The nanobody in this study covers a patch of loops, short strands and a small helix, where aromatic side chains lie among small polar and acidic residues. The patch belongs to a protein from the fungal family Pyronemataceae, annotated as similar to a Colletotrichum higginsianum lectin.

Target sequence: MRSTLMITAVVGLFMGSVWSQSQTPDGSCGGINKFLCNNPAFGSCCSSSGYCGTGMDYCGQGCQATFSNSTTSCMTKPPSSNGNCGGAENITCSGGPYDGSCCSKYGFCGKTASFCSTLGGCQAEFGAACTLP

Starting nanobody: EVQLVESGGGLVQTGDSLRLSCAASGSTSGINGVAWFRQAPGKQRELVARVYSSGRIYYADFAKVRFTISRDTAKQTVYLQMSSLRPEDTAVYYCAVDKKGKRYWGQGTQVTVSS

Predicted complex (target, then binder):
Amino acid sequence: MRSTLMITAVVGLFMGSVWSQSQTPDGSCGGINKFLCNNPAFGSCCSSSGYCGTGMDYCGQGCQATFSNSTTSCMTKPPSSNGNCGGAENITCSGGPYDGSCCSKYGFCGKTASFCSTLGGCQAEFGAACTLP
Amino acid sequence: EVQLVESGGGLVQTGDSLRLSCAASGSTSGINGVAWFRQAPGKQRELVARVYSSGRIYYADFAKVRFTISRDTAKQTVYLQMSSLRPEDTAVYYCAVDKKGKRYWGQGTQVTVSS
């Protein structure tokens, strides 16, 4: 901080913001209210739609780790729910509605050669085994 | 898609009882719970009671003495039995379903309790 007076004011605002992140009262999470899924009545994972719950619909793809009970509540390698795969969320084509699909180099689940070819850049970590060539 | 239809609201007097119904139609796969909420004039919408898919029930403090939530799984219907109604119970009552990470709302039913 470059100014003692400015630092004091900024710290005060930051501390106030921390108090607005509290346990969910109704099963909602994240969003404007920034509620956390640390209420055992509602489940531990904050879904992409901002509701607390358990299972793949809440802890899988799109799970908001920041508003979940802990940073490990979300699945580390969630099955794809929309046909996307790979990326920072480590989405896999395996284990969900796209099970058996390969992850293409563009991050989409599919079963044809354009998705599964090793030469074409198939991502073996995020789906079914890639095929040669 | 789940569709929710509330019924049973109306104008009643202090001390009366009402039974609200929430009929669900459409796919029931992936439902995590069904709940009643209410929104009084000038107030936030608030949870009244919830039935989890496990059968576990939660009541808000204001509801746990006078209100009873129940379900008929054969009819896909959830009920809210309200007794000893007070003017402060005047609100629009909403049924909500949590399904596949989302919450779906009915249109609401008005409950008005006159003194």

All structures and binding effects here are computed, not measured in a laboratory. Each design mutates the best one so far, called the parent, and is compared with it. Residues are numbered sequentially along each chain, without an antibody numbering scheme. Both chains have a Y58, so watch which one is meant.

## Design 1: Positions 52 and 100

The binder's Y52, in CDR2, packs against target A41 and hydrogen bonds to its backbone, while K100, in CDR3, rests on target D57. What follows from Y to V at position 52 together with K to R at position 100?

Prediction: The pair is beneficial, and this design becomes the parent. V52 only grazes A41, and R100 still rests on D57. The binder's R50 now hydrogen bonds to the A41 backbone, and its Y58 packs against target P40 and bonds to that backbone. The smaller valine may let its neighbours settle closer, but neither mutation can be credited alone.

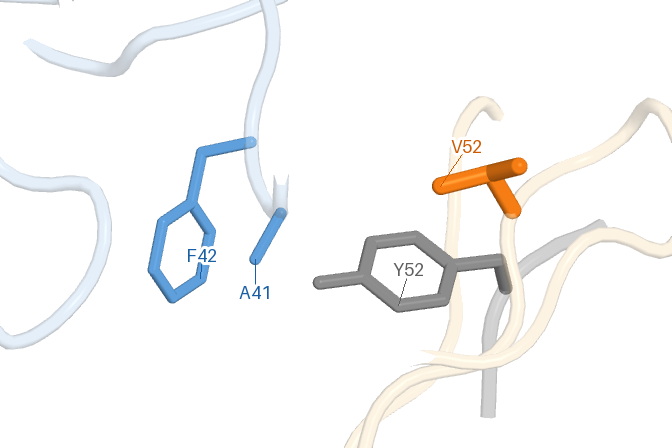
Y to V at position 52 near target A41 and F42, with the old side chain gray, the new one orange and target residues blue. Throughout, dashed lines are the polar contacts of just the one model drawn; the text counts only contacts that most of the models share.

## Design 2: Positions 32 and 101

The binder's N32, in CDR1, packs against target Y58 and hydrogen bonds to it. G101, in CDR3, bonds through its backbone to target S47 and Y58. How does N to F at position 32 fare alongside G to V at position 101?

Prediction: Affinity falls steeply, and no reliable binding pose emerges. Both mutations add bulk near target Y58, so this design alone cannot say which is responsible.

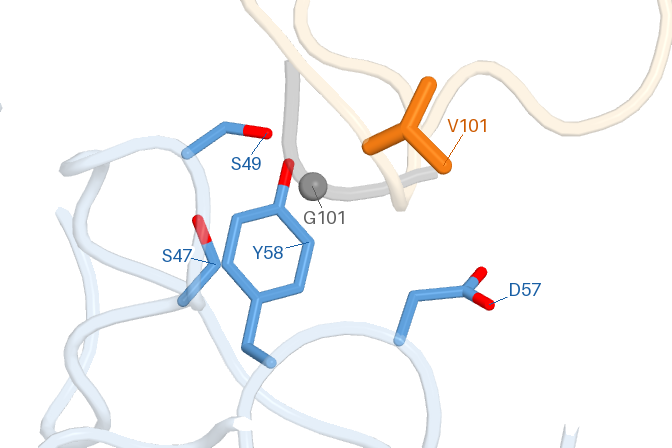
G to V at position 101, laid onto the parent's pose, with target S47, S49, D57 and Y58.

## Design 3: Serine at 101

With no side chain, the binder's G101 reaches target S47 and Y58 through its backbone. What does G to S at position 101 do?

Prediction: It is strongly deleterious. S101 packs against target D57 and Y58 and keeps the backbone bond to Y58, but loses the one to S47. Even a small side chain may disturb the fit of this loop.

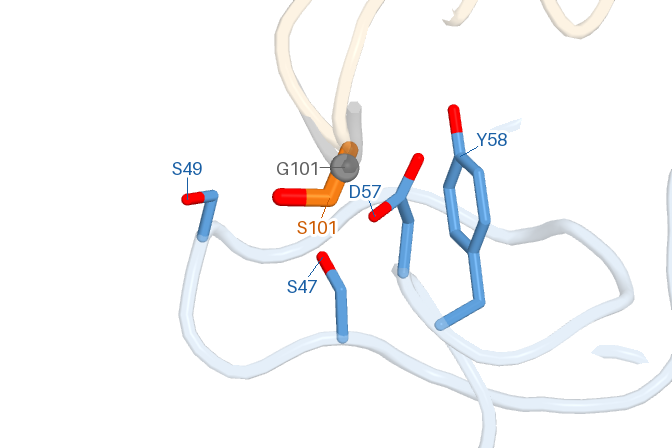
G to S at position 101, with target S47, S49, D57 and Y58.

## Design 4: Aspartate at 32

The binder's N32 meets target Y58 with a neutral amide. What about N to D at position 32, which keeps the shape and adds a charge?

Prediction: This design scores below the parent. D32 retains both the hydrogen bond and the packing, so the contacts do not explain the loss. A negative charge may be costly to bury against a ring, especially near the acidic target D57.

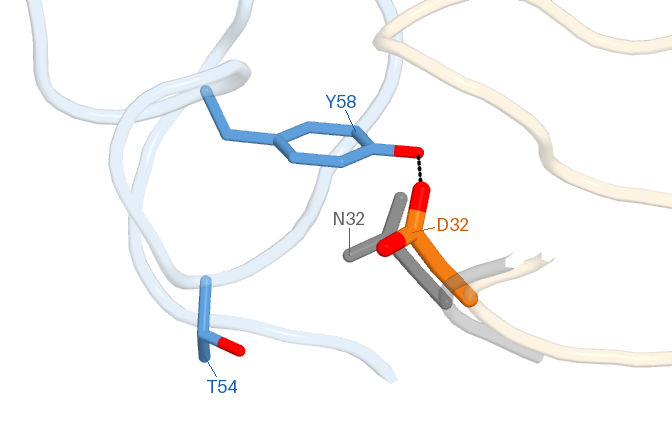
N to D at position 32, with target T54 and Y58.

## Design 5: Phenylalanine at 98

The binder's D98, in CDR3, makes only glancing contact with target Y58. What comes of D to F at position 98?

Prediction: The result is a poorer binder. F98 packs against target G27 and F42, the binder's K99 and K102 gain backbone bonds to target Y58, and K102 meets target S49. However, N32 loses its hydrogen bond to Y58. The ring may rearrange the loop at a cost that the new contacts do not repay.

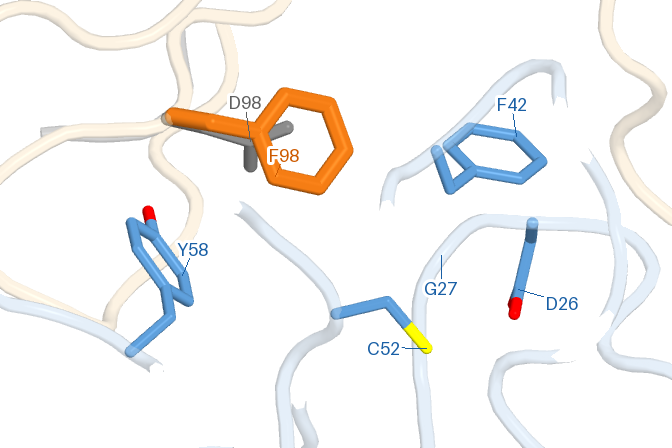
D to F at position 98, with target D26, G27, F42, C52 and Y58.

## Design 6: Tryptophan at 101

The binder's G101 lies against target S47 and Y58, linked by backbone hydrogen bonds. How does the interface respond to G to W at position 101?

Prediction: The loss is large, and the binder has no dependable pose. A site that rejects serine probably has no room for tryptophan.

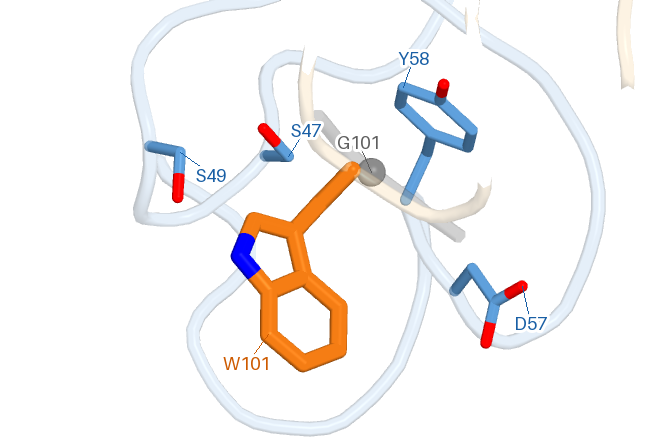
G to W at position 101, with target S47, S49, D57 and Y58.

## Design 7: Asparagine at 101

Target S47 and Y58, the backbone partners of the binder's G101, both carry hydroxyls. Where does the polar mutation G to N at position 101 lead?

Prediction: Affinity falls sharply. N101 keeps the backbone bond to target S47, packs against S47 and Y58, and hydrogen bonds to S49. The backbone bond to target Y58 now comes from the binder's R100, and N32 switches its hydrogen bond from Y58 to target D57. The added contacts apparently cannot replace the close fit or backbone freedom of glycine.

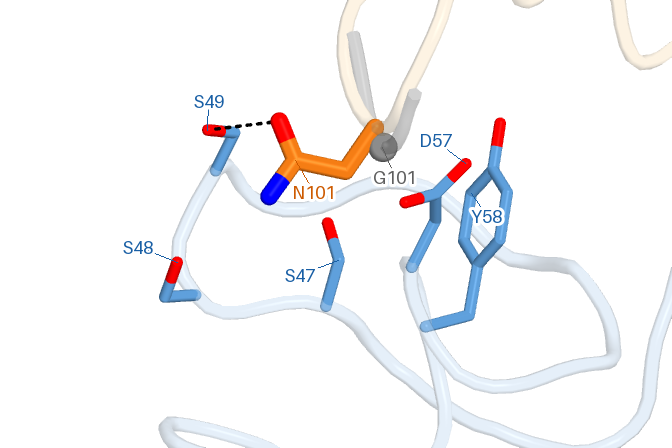
G to N at position 101, with target S47, S48, S49, D57 and Y58.

## Design 8: Leucine at 102

The binder's K102, in CDR3, brushes target S49, Y51 and Y58. What is the effect of K to L at position 102?

Prediction: It is about neutral, and the parent stays. L102 packs against target S49, while the binder's N32 moves its hydrogen bond from target Y58 to T54. The lysine's charge seems to contribute little.

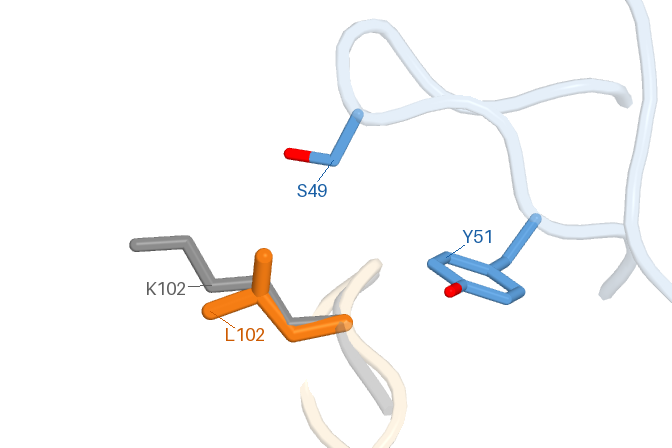
K to L at position 102, with target S49 and Y51.

## Design 9: Positions 58 and 101

The binder's Y58, in CDR2, packs against target P40 and A41 and bonds to the P40 backbone. G101 holds target S47 and Y58. What happens with Y to W at position 58 plus G to R at position 101?

Prediction: The design scores far below the parent, with no trustworthy pose. The earlier glycine replacements make arginine the likelier cause, though the pair does not isolate it.

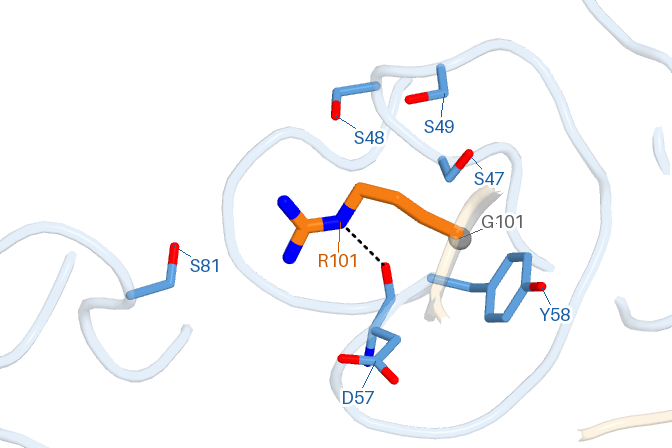
G to R at position 101, with target S47, S48, S49, D57, Y58 and S81.

## Design 10: Phenylalanine at 32

The binder's N32 still packs against target Y58 and hydrogen bonds to it. How does N to F at position 32 fare by itself?

Prediction: Affinity rises, and this design becomes the parent. F32 packs against target G53 and Y58. Elsewhere in the binder, R100 forms a salt bridge with target D57, L47 reaches target D26, and Y58 leaves target P40 for F42. A nonpolar ring seems to suit this site better than asparagine or aspartate. The result also points to valine at 101 as the trouble in design 2.

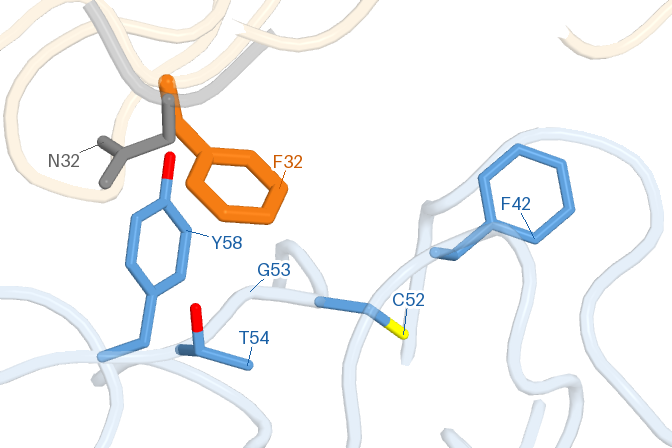
N to F at position 32, with target F42, C52, G53, T54 and Y58.

## Design 11: Alanine at 102

In the new parent, the binder's K102 lightly touches target S49 and Y51. Does K to A at position 102 matter?

Prediction: Affinity is essentially unchanged, so lysine stays. A102 skims the same residues. Together with the leucine result, this suggests a peripheral position where neither charge nor length counts for much.

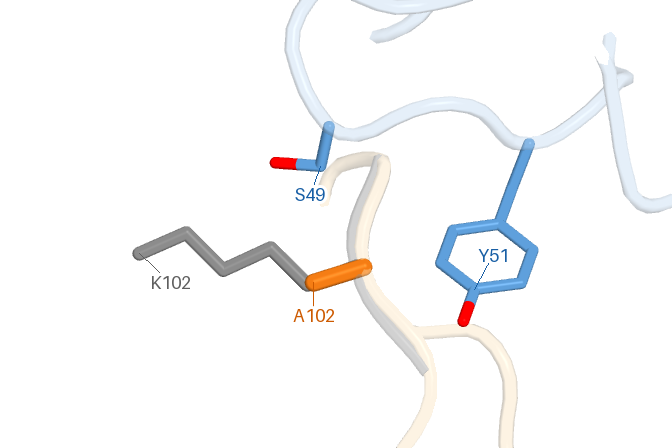
K to A at position 102, with target S49 and Y51.

## Design 12: Tryptophan at 58

The binder's Y58 now packs against target A41 and F42. What does Y to W at position 58 do alone?

Prediction: It scores level with the parent, which is retained. W58 covers the same residues, so either ring appears adequate. Although the parent has changed since design 9, this strengthens the case against arginine at 101.

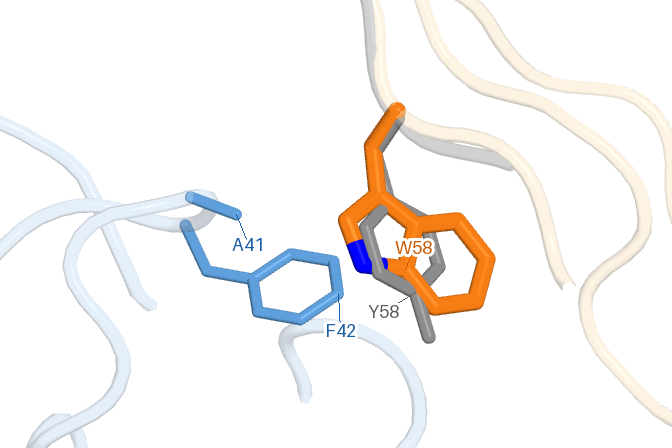
Y to W at position 58, with target A41 and F42.

## Design 13: Tryptophan at 50

In this parent, the binder's R50, in CDR2, packs against target F42. What is the outcome of R to W at position 50?

Prediction: This is a better binder, and it becomes the parent. W50 packs against F42 and hydrogen bonds to the backbone of target A41, while the binder's F32 now reaches F42 as well. Tryptophan probably suits the spot by pairing a broad nonpolar face with a hydrogen bond donor.

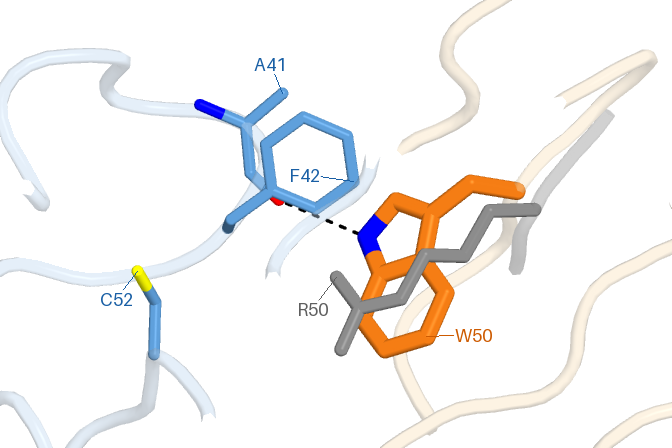
R to W at position 50, with target A41, F42 and C52.

## Design 14: Lysine at 56

The binder's R56, in CDR2, just grazes target P40. How does R to K at position 56 compare?

Prediction: The mutation is neutral and is not carried forward. K56 has no lasting contact with the target, which suggests that the arginine's light touch is worth little.

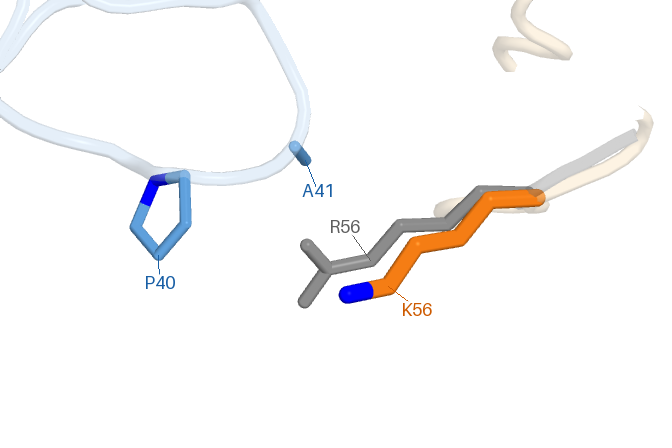
R to K at position 56, with target P40 and A41.

## Design 15: Threonine at 58, leucine at 101

The binder's Y58 lies on target A41 and F42, and G101 bonds through its backbone to target S47 and Y58. What follows from Y to T at position 58 with G to L at position 101?

Prediction: The pair is strongly deleterious and yields no convincing pose. Losing glycine is the likely cause, but removing the ring at 58 may contribute, since threonine is never tried alone.

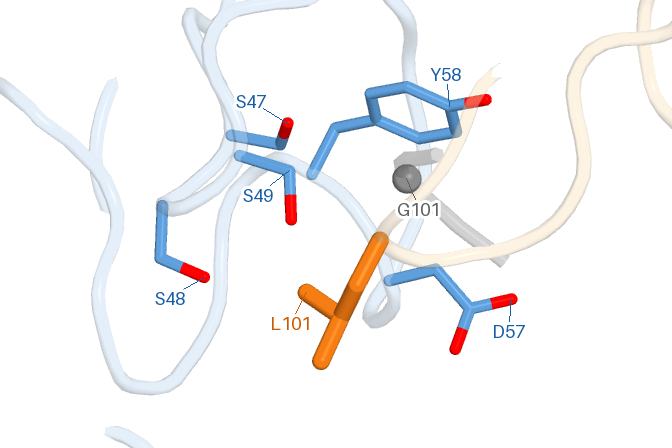
G to L at position 101, laid onto the parent's pose, with target S47, S48, S49, D57 and Y58.

## What the target wants

The best predicted binder is design 13, which ranks far above the start and has a confidently modelled interface. It carries N to F at position 32, R to W at position 50, Y to V at position 52 and K to R at position 100.

Final nanobody: EVQLVESGGGLVQTGDSLRLSCAASGSTSGIFGVAWFRQAPGKQRELVAWVVSSGRIYYADFAKVRFTISRDTAKQTVYLQMSSLRPEDTAVYYCAVDKRGKRYWGQGTQVTVSS

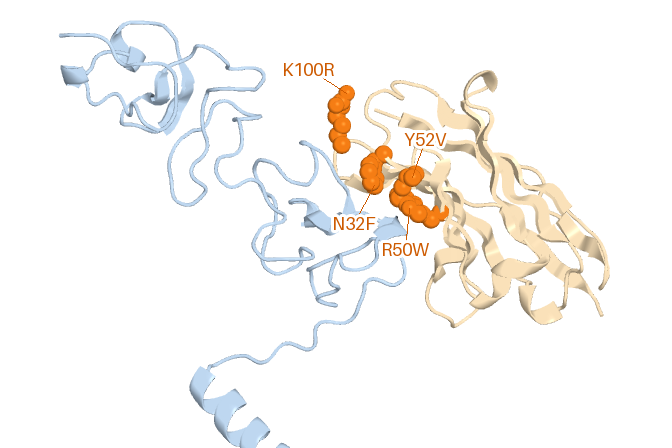
The final complex, with the target pale blue, the binder pale orange and side chains that differ from the start as orange spheres.

The predictions favor aromatic side chains around target F42. The binder's F32 spans target F42, G53, T54 and Y58, and W50 packs on F42 while bonding to the A41 backbone. Either tyrosine or tryptophan at binder position 58 covers A41 and F42.

In CDR3, they favor glycine at 101, whose backbone bonds to target S47 and Y58. R100 pairs with target D57, though its benefit is never separated from that of V52. The binder's R103 bonds to the target's D26 backbone and packs on Y51, while framework F37 and L47 cover D26, with L47 also touching F42. These last three positions are never mutated, so their preferences remain open.

Binder positions 56 and 102 tolerate the replacements tried. The predictions disfavor aspartate at 32, phenylalanine at 98 and, most strongly, every side chain tried at 101, even those that add contacts.